Minibinder design against KaiB

An isoleucine on a loop of KaiB sat in the middle of the binding site, with further nonpolar side chains on both sides and polar residues around the rim. The target was this circadian clock protein from a Deltaproteobacteria bacterium, and the binder was a 94-residue helical miniprotein. All structures and binding changes described here came from computation on predicted interfaces, and none was measured.

Target sequence: MKPSKNSPATACEPFKFILFVAGQELNSVLAGENLRRLCQEHLPGRHSIEIIDVFQNMEIAFKNNIIITPTLIKVAPDPTVTIFGNLSDSKKLMHVLRP

Starting binder sequence: SSEEEEFEDDDDELVDAGVDLPFMKVIIKKVAKKMSKKEAKKLIKLLKKIVKLIIEYLKEEDSKDEAKQEKIKKLLEEEKKKLFKLIYKKLKKQ

A model of the two together, with the target as the first chain:
């Protein structure tokens, strides 16, 4: 108990993101870098990012109707939002972060 | 193959707009092997329409016309549903 503080996260629901990428393709790499940077800047300690490579997970990609990459899905909090592209324009992600 | 070259004219525009193409090309190759020529032409027509909508969506991102953006997004989801219904039907029958 000494190293832990009060659990401030119980009052804040974390953001959960799934990013579908295509291996080491340019825009997939950019999307991952941009997502990590923006989440660290605006959601430090309040986010999780799962990256799914569509070539290694084609069944999951199909179940989620993924045809293009990179594709970002904000899974939590509700509502679910889908964003296409490499996230170079941070305005799209910032809009999703606002209630 | 000349059919694959028909998509290459859009490749640079999609990459410049922030989209990777290799996954879509792999889907086409895997599914077209299990289709007749008529069905493959239908698949390619759907994909060209989807690519055009994606390019349009990404261009409208900067225009700040939210009503147009939402209309394009709805059309894209409708065409994606048609595409995946066709893909699943063919993959399941094998």
């Amino acid at each position: 108990m000494k190293p832990s503080k009060n659990s401030p996260a119980t009052a804040c629901e974390p953001f959960k993101f799934i990013l579908f990428v295509a291996g080491q393709e340019l825009n997939s790499v950019l999307a991952g870098e941009n997502l990590r940077r923006l989440c660290q800047e605006h959601l430090p300690g309040r986010h999780s990012i799962e990256i799914i490579d569509v070539f290694q997970n084609m069944e999951i990609a199909f179940k989620n109707n993924i045809i293009i990459t990179p594709t970002l899905i904000k899974v939590a909090p509700d509502p679910t939002v889908t964003i296409f592209g490499n996230l170079s324009d941070s305005k799209k992600l910032m809009h999703v972060l606002r209630p | 193959s000349s059919e694959e070259e028909e998509f290459e004219d859009d490749d640079d525009e999609l990459v410049d707009a922030g989209v990777d193409l290799p996954f879509m090309k792999v889907i086409i190759k895997k599914v077209a092997k299990k289709m007749s020529k008529k069905e493959a032409k239908k698949l390619i027509k759907l994909l060209k329409k989807i690519v055009k909508l994606i390019i349009e969506y990404l261009k409208e991102e900067d225009s700040k016309d939210e009503a147009k953006q939402e209309k394009i997004k709805k059309l894209l989801e409708e065409e994606k549903k048609k595409l995946f219904k066709l893909i699943y039907k063919k993959l399941k029958k094998q």

The central isoleucine was target I67. At the start, the binder's second helix lay against it and nearby target V54, F55, M58, A61 and F62. The third helix reached target I68, F84 and K92, and the fourth covered target F62 and N65 through I67. A binder loop hydrogen-bonded to target N27, S28, T69 and N86. Each round made one change to the parent sequence, the best design up to that point, and was compared with it.

Round 1 tested E77L in the binder's fourth helix, where the glutamate only grazed target F84. The predicted effect was neutral, and the parent sequence stayed. Leucine found no lasting contact with the target, so the extra nonpolar surface probably had nothing to bury itself against.

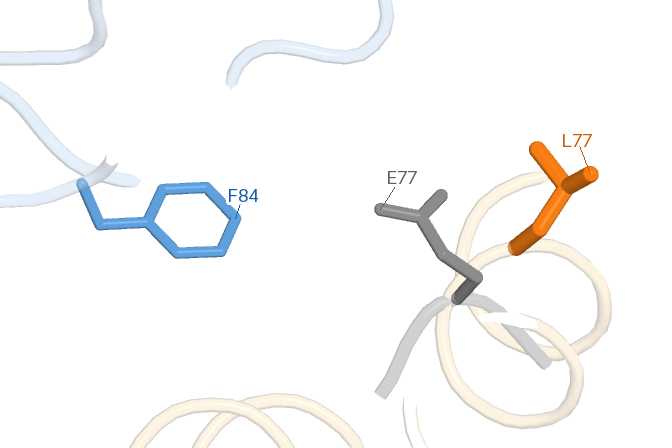
E77L near target F84, with the old side chain in gray, the new one in orange and target residues in blue. Each close-up shows one of several predicted models, with close polar atoms joined by dashes; some don't hold up in repeat predictions, and the text doesn't count them.

Round 2 reversed a charge on the same helix with K80E. The lysine had hydrogen-bonded to the backbone of target N65 and rested against target I67. The change was predicted to improve binding and entered the parent sequence. Glutamate lay against target F84, while binder Y57 gained a backbone hydrogen bond to target K92 and binder E66 reached target H95. Other contacts were lost, so the benefit may have come from a resettling of the interface.

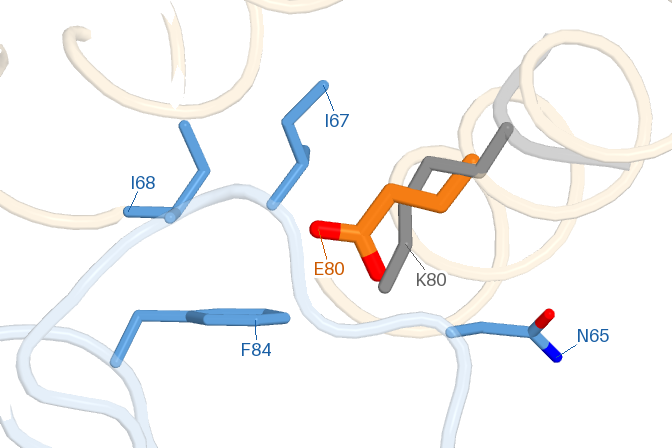
K80E with target N65, I67, I68 and F84.

Round 3 tried Q69L, also in the fourth helix, at a glutamine that just brushed target K92. Predicted binding was essentially unchanged, and the change was dropped. Leucine held no steady contact, and gains and losses elsewhere appeared to cancel.

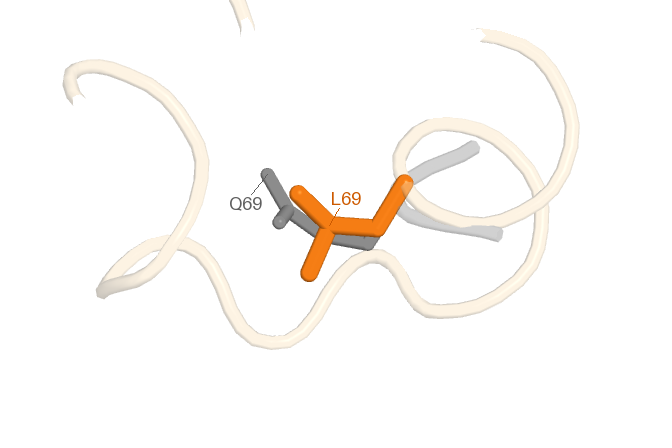
Q69L, with the old binder laid onto the new pose and no target residue close enough to draw.

In round 4, K73M replaced a fourth-helix lysine that hydrogen-bonded to the backbone of target T82. The predicted effect was again neutral, leaving the parent sequence as it was. Methionine could not make that bond and only skimmed target F84, which suggested that the bond had contributed little on balance.

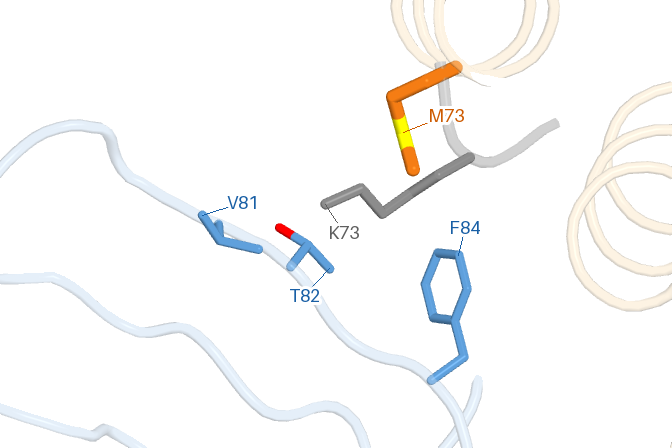
K73M with target V81, T82 and F84.

Round 5 moved to the binder loop with V19T. The valine had leaned on target I68 and made a backbone hydrogen bond to target N27. The predicted effect was positive, and T19 was carried forward. The pose shifted: threonine touched target I68 and F84, binder L14 and L21 reached target I68 and I67 respectively, and binder F23 regained target F62. Hydrogen bonds to target N27 fell away. Threonine resembles valine in shape but is more polar, and it may have favored a loop position with better nonpolar packing.

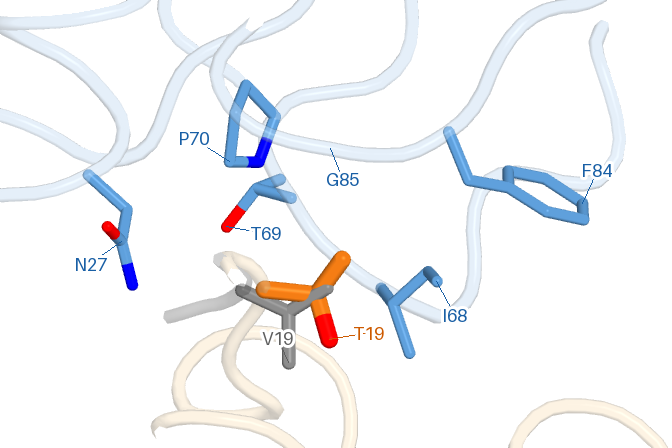
V19T with target N27, I68, T69, P70, F84 and G85.

Round 6 made Y88M in the fourth helix, where the tyrosine had no consistent target contact. This was predicted to improve binding, and it joined the parent sequence. Methionine settled against target F62 with the other contacts intact. Its flexible nonpolar chain probably reached a ring that the stiffer tyrosine could not.

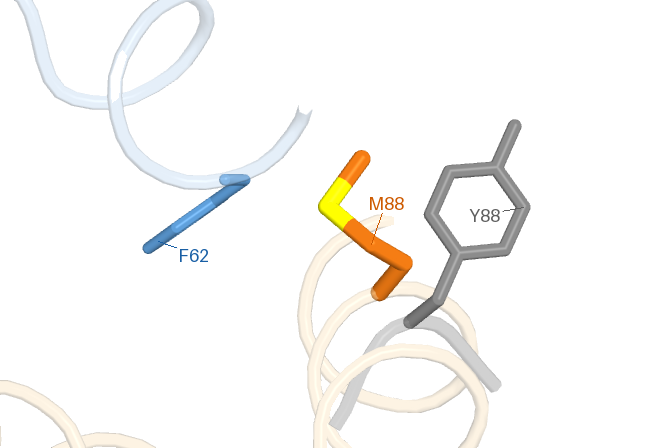
Y88M beside target F62.

Round 7 tested F84L at the binder's own F84, a fourth-helix residue lying against target F62, N65 and I67. The change was predicted to impair binding and was not kept. Leucine touched the same residues, but binder I54 lost target I67. The smaller side chain likely filled the space less completely than the aromatic ring.

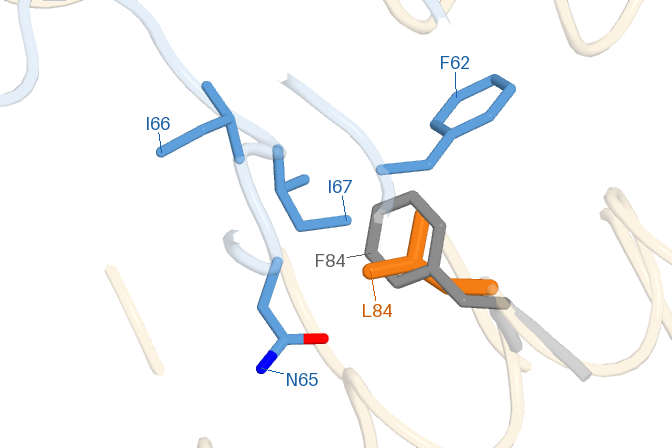
Binder F84L with target F62, N65, I66 and I67.

Round 8 introduced L47E in the third helix, where the leucine made only glancing contact with target I67. The predicted effect was strongly negative, so L47 stayed. Glutamate held no target contact, and the binder loop regained hydrogen bonds to target N27 while losing packing on target I67 and F84. A charge at this nonpolar position may have disturbed the binder's own core as well as the interface.

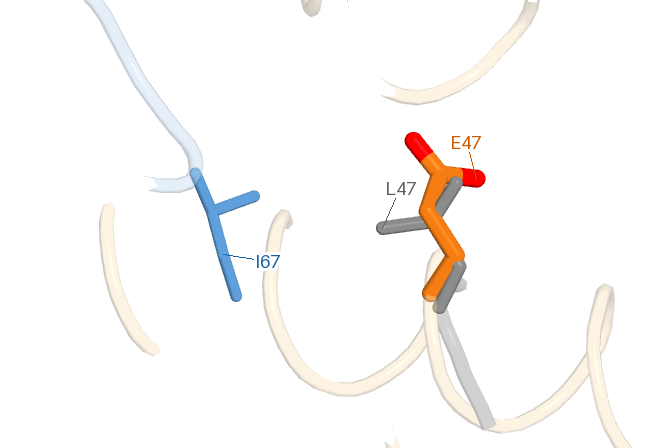
L47E near target I67.

In round 9, F23W enlarged the second-helix ring that sat among target V54, F55, M58, A61 and F62. It was predicted to impair binding and was set aside. Tryptophan kept those neighbors, added target I67 and I68, and hydrogen-bonded to the backbone of target I66 and I67. However, binder T19 lost target F84 and binder L21 lost target I67. The bulkier ring seemed to win its contacts at the loop's expense.

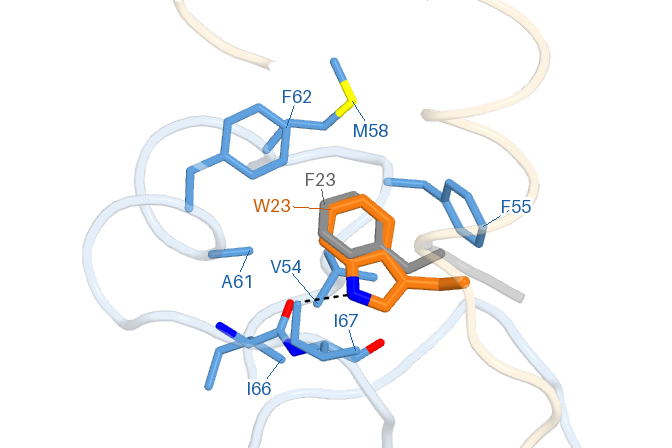
F23W with target V54, F55, M58, A61, F62, I66 and I67.

Round 10 tried I54L in the third helix, where the isoleucine lay against target I67 and I68. The predicted effect was negative and large, and the parent sequence was retained. Leucine kept both contacts and added target F84, so the contacts did not explain the loss. The two side chains branch at different carbons, and a close fit may have depended on that shape.

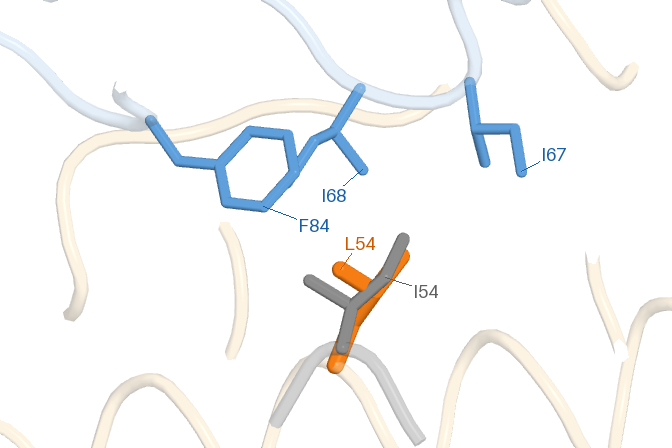
I54L with target I67, I68 and F84.

Round 11 made I87H at a fourth-helix isoleucine resting on target F62. The change was predicted to impair binding severely and was discarded. The variant could not be placed on the target with confidence, so its contacts were unknown. A polar ring was plausibly a poor substitute within the nonpolar cluster around target F62.

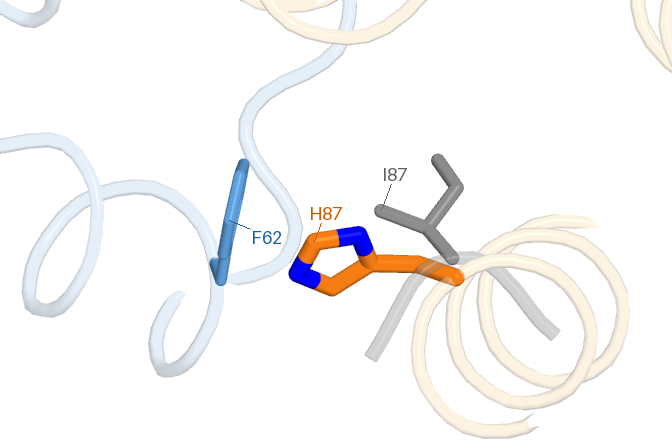
I87H near target F62, with the variant laid onto the earlier design's pose.

Round 12 tested E61Y in the third helix. The glutamate lay alongside target K92 and formed a salt bridge with it. The predicted effect was negative, and E61 remained. Tyrosine still touched the lysine and hydrogen-bonded to its backbone, but this apparently did not make up for the lost charge pair.

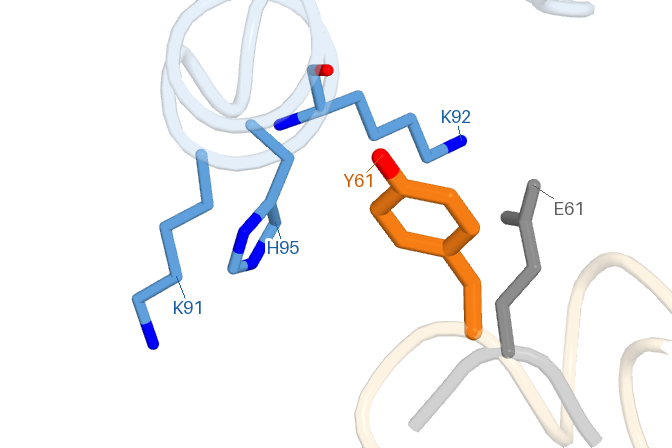
E61Y with target K91, K92 and H95.

Round 13 made P22A at the start of the second helix, where the proline pressed against target E25. This was predicted to improve binding greatly, and the variant became the parent sequence. Alanine only brushed target E25 and F55, while binder L47 closed onto target I67 and binder L76 left target F84. These small shifts hardly accounted for the gain. Removing the rigid ring may have let the helix and the preceding loop seat more comfortably.

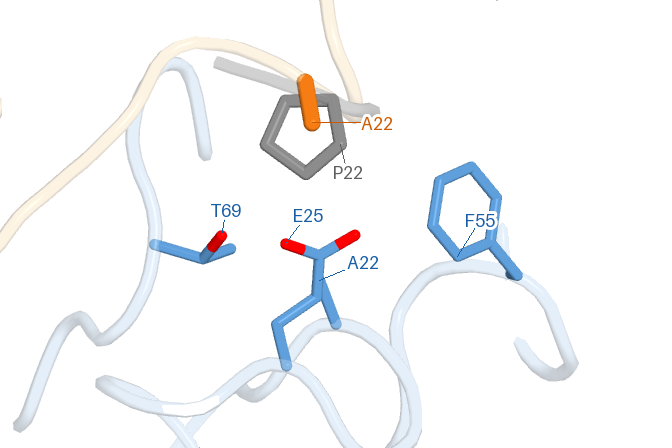
Binder P22A with target A22, E25, F55 and T69.

Round 14 added a side chain to the binder loop with G18N. The glycine had formed a backbone-to-backbone hydrogen bond with target N86. The change was predicted to impair binding and was not adopted. Asparagine preserved that bond and added another, along with packing on N86, but binder L14 lost target I68. The loop may have needed glycine's small size or backbone freedom.

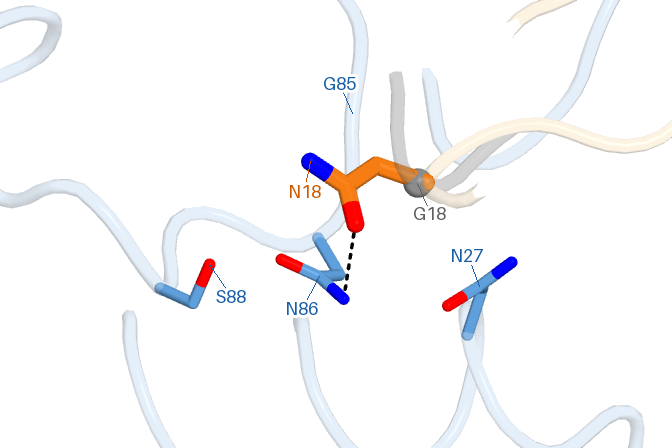
G18N with target N27, G85, N86 and S88.

Round 15 tried I54T, at an isoleucine that by then touched target I67, I68 and F84. The predicted effect was strongly negative, and I54 was kept. Threonine reached only target I68, and binder L14, T19 and L47 also lost nonpolar contacts. Threonine branches like isoleucine but is smaller and polar. Taken with I54L, this suggested that the position needed both isoleucine's shape and its nonpolar bulk.

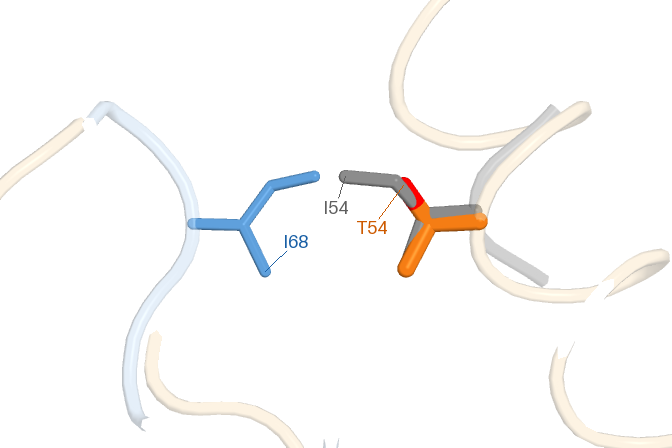
I54T near target I68, with the old binder laid onto the new pose.

In round 16, V26E replaced a second-helix valine that touched target F55. Predicted binding stayed about level, so the parent sequence did not change. Glutamate also lay against F55, probably through its methylene groups, with the charge free to face water at the edge of the interface.

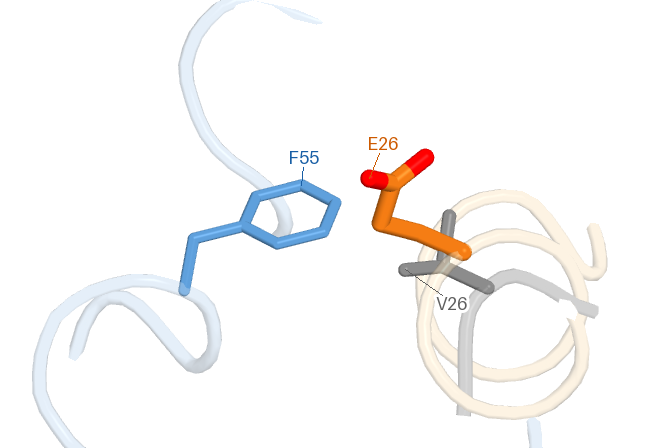
V26E beside target F55.

Round 17 tested K73Q, at a lysine that no longer had any stable target contact. It was predicted to impair binding sharply and was left out. Glutamine hydrogen-bonded to the backbone of target T82, and binder L47 lost target I67. The contacts did not explain so large a drop. Loss of charge alone was also an unconvincing cause, since K73M had been neutral in an earlier parent sequence.

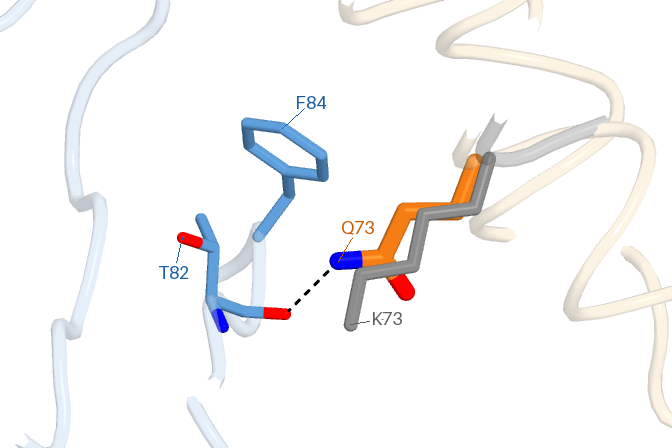
K73Q with target T82 and F84, the old binder laid onto the new pose.

Round 18 made I50W in the third helix, where the isoleucine sat against target I67. The predicted effect was heavily negative, and the change was rejected. Tryptophan touched target I67 and I68, but binder L47 and I54 both lost I67, and binder T19 lost target F84. The large ring probably crowded its neighbors off the target.

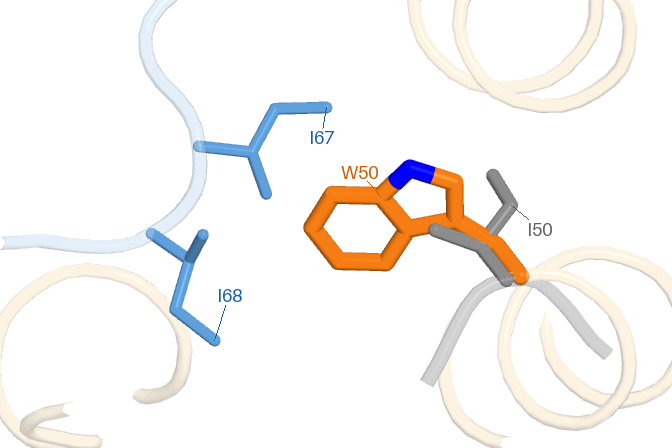
I50W with target I67 and I68, the old binder laid onto the new pose.

The best design overall came from round 13 and carried V19T, P22A, K80E and Y88M. It was predicted to bind far better than the starting design, with a confidently modelled interface.

Final binder sequence: SSEEEEFEDDDDELVDAGTDLAFMKVIIKKVAKKMSKKEAKKLIKLLKKIVKLIIEYLKEEDSKDEAKQEKIKKLLEEEEKKLFKLIMKKLKKQ

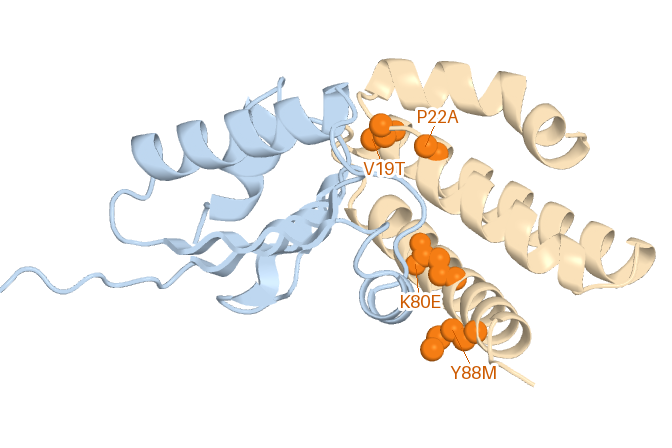
The final complex, with the target in pale blue, the binder in pale orange and side chains that differ from the start as orange spheres.

The predictions favored a closely fitted nonpolar surface over target I67, I68 and F62. Binder L21, M24, L47, I50 and I54 covered I67, with isoleucine preferred at positions 50 and 54 over the replacements tried. Around target F62, the favored side chains were phenylalanine at binder positions 23 and 84, isoleucine at 87 and methionine at 88, with I27 and L91 completing the cluster. Binder T19, I54, Y57 and L58 covered target F84.

Toward the rim, the predictions favored glycine at binder position 18 for the backbone pairing with target N86, threonine at 19, alanine at 22, glutamate at 61 opposite target K92, and glutamate at 80, which ended up against target N65 and I67. Position 26 tolerated a charge, and leucine at 69 or 77 added nothing. The changes to avoid were polar or charged side chains at binder positions 47, 54 and 87, tryptophan at 23 or 50, leucine at 54 or 84, and glutamine at 73. Extra hydrogen bonds, including those to target N27, did not compensate in the predictions when nonpolar packing was lost.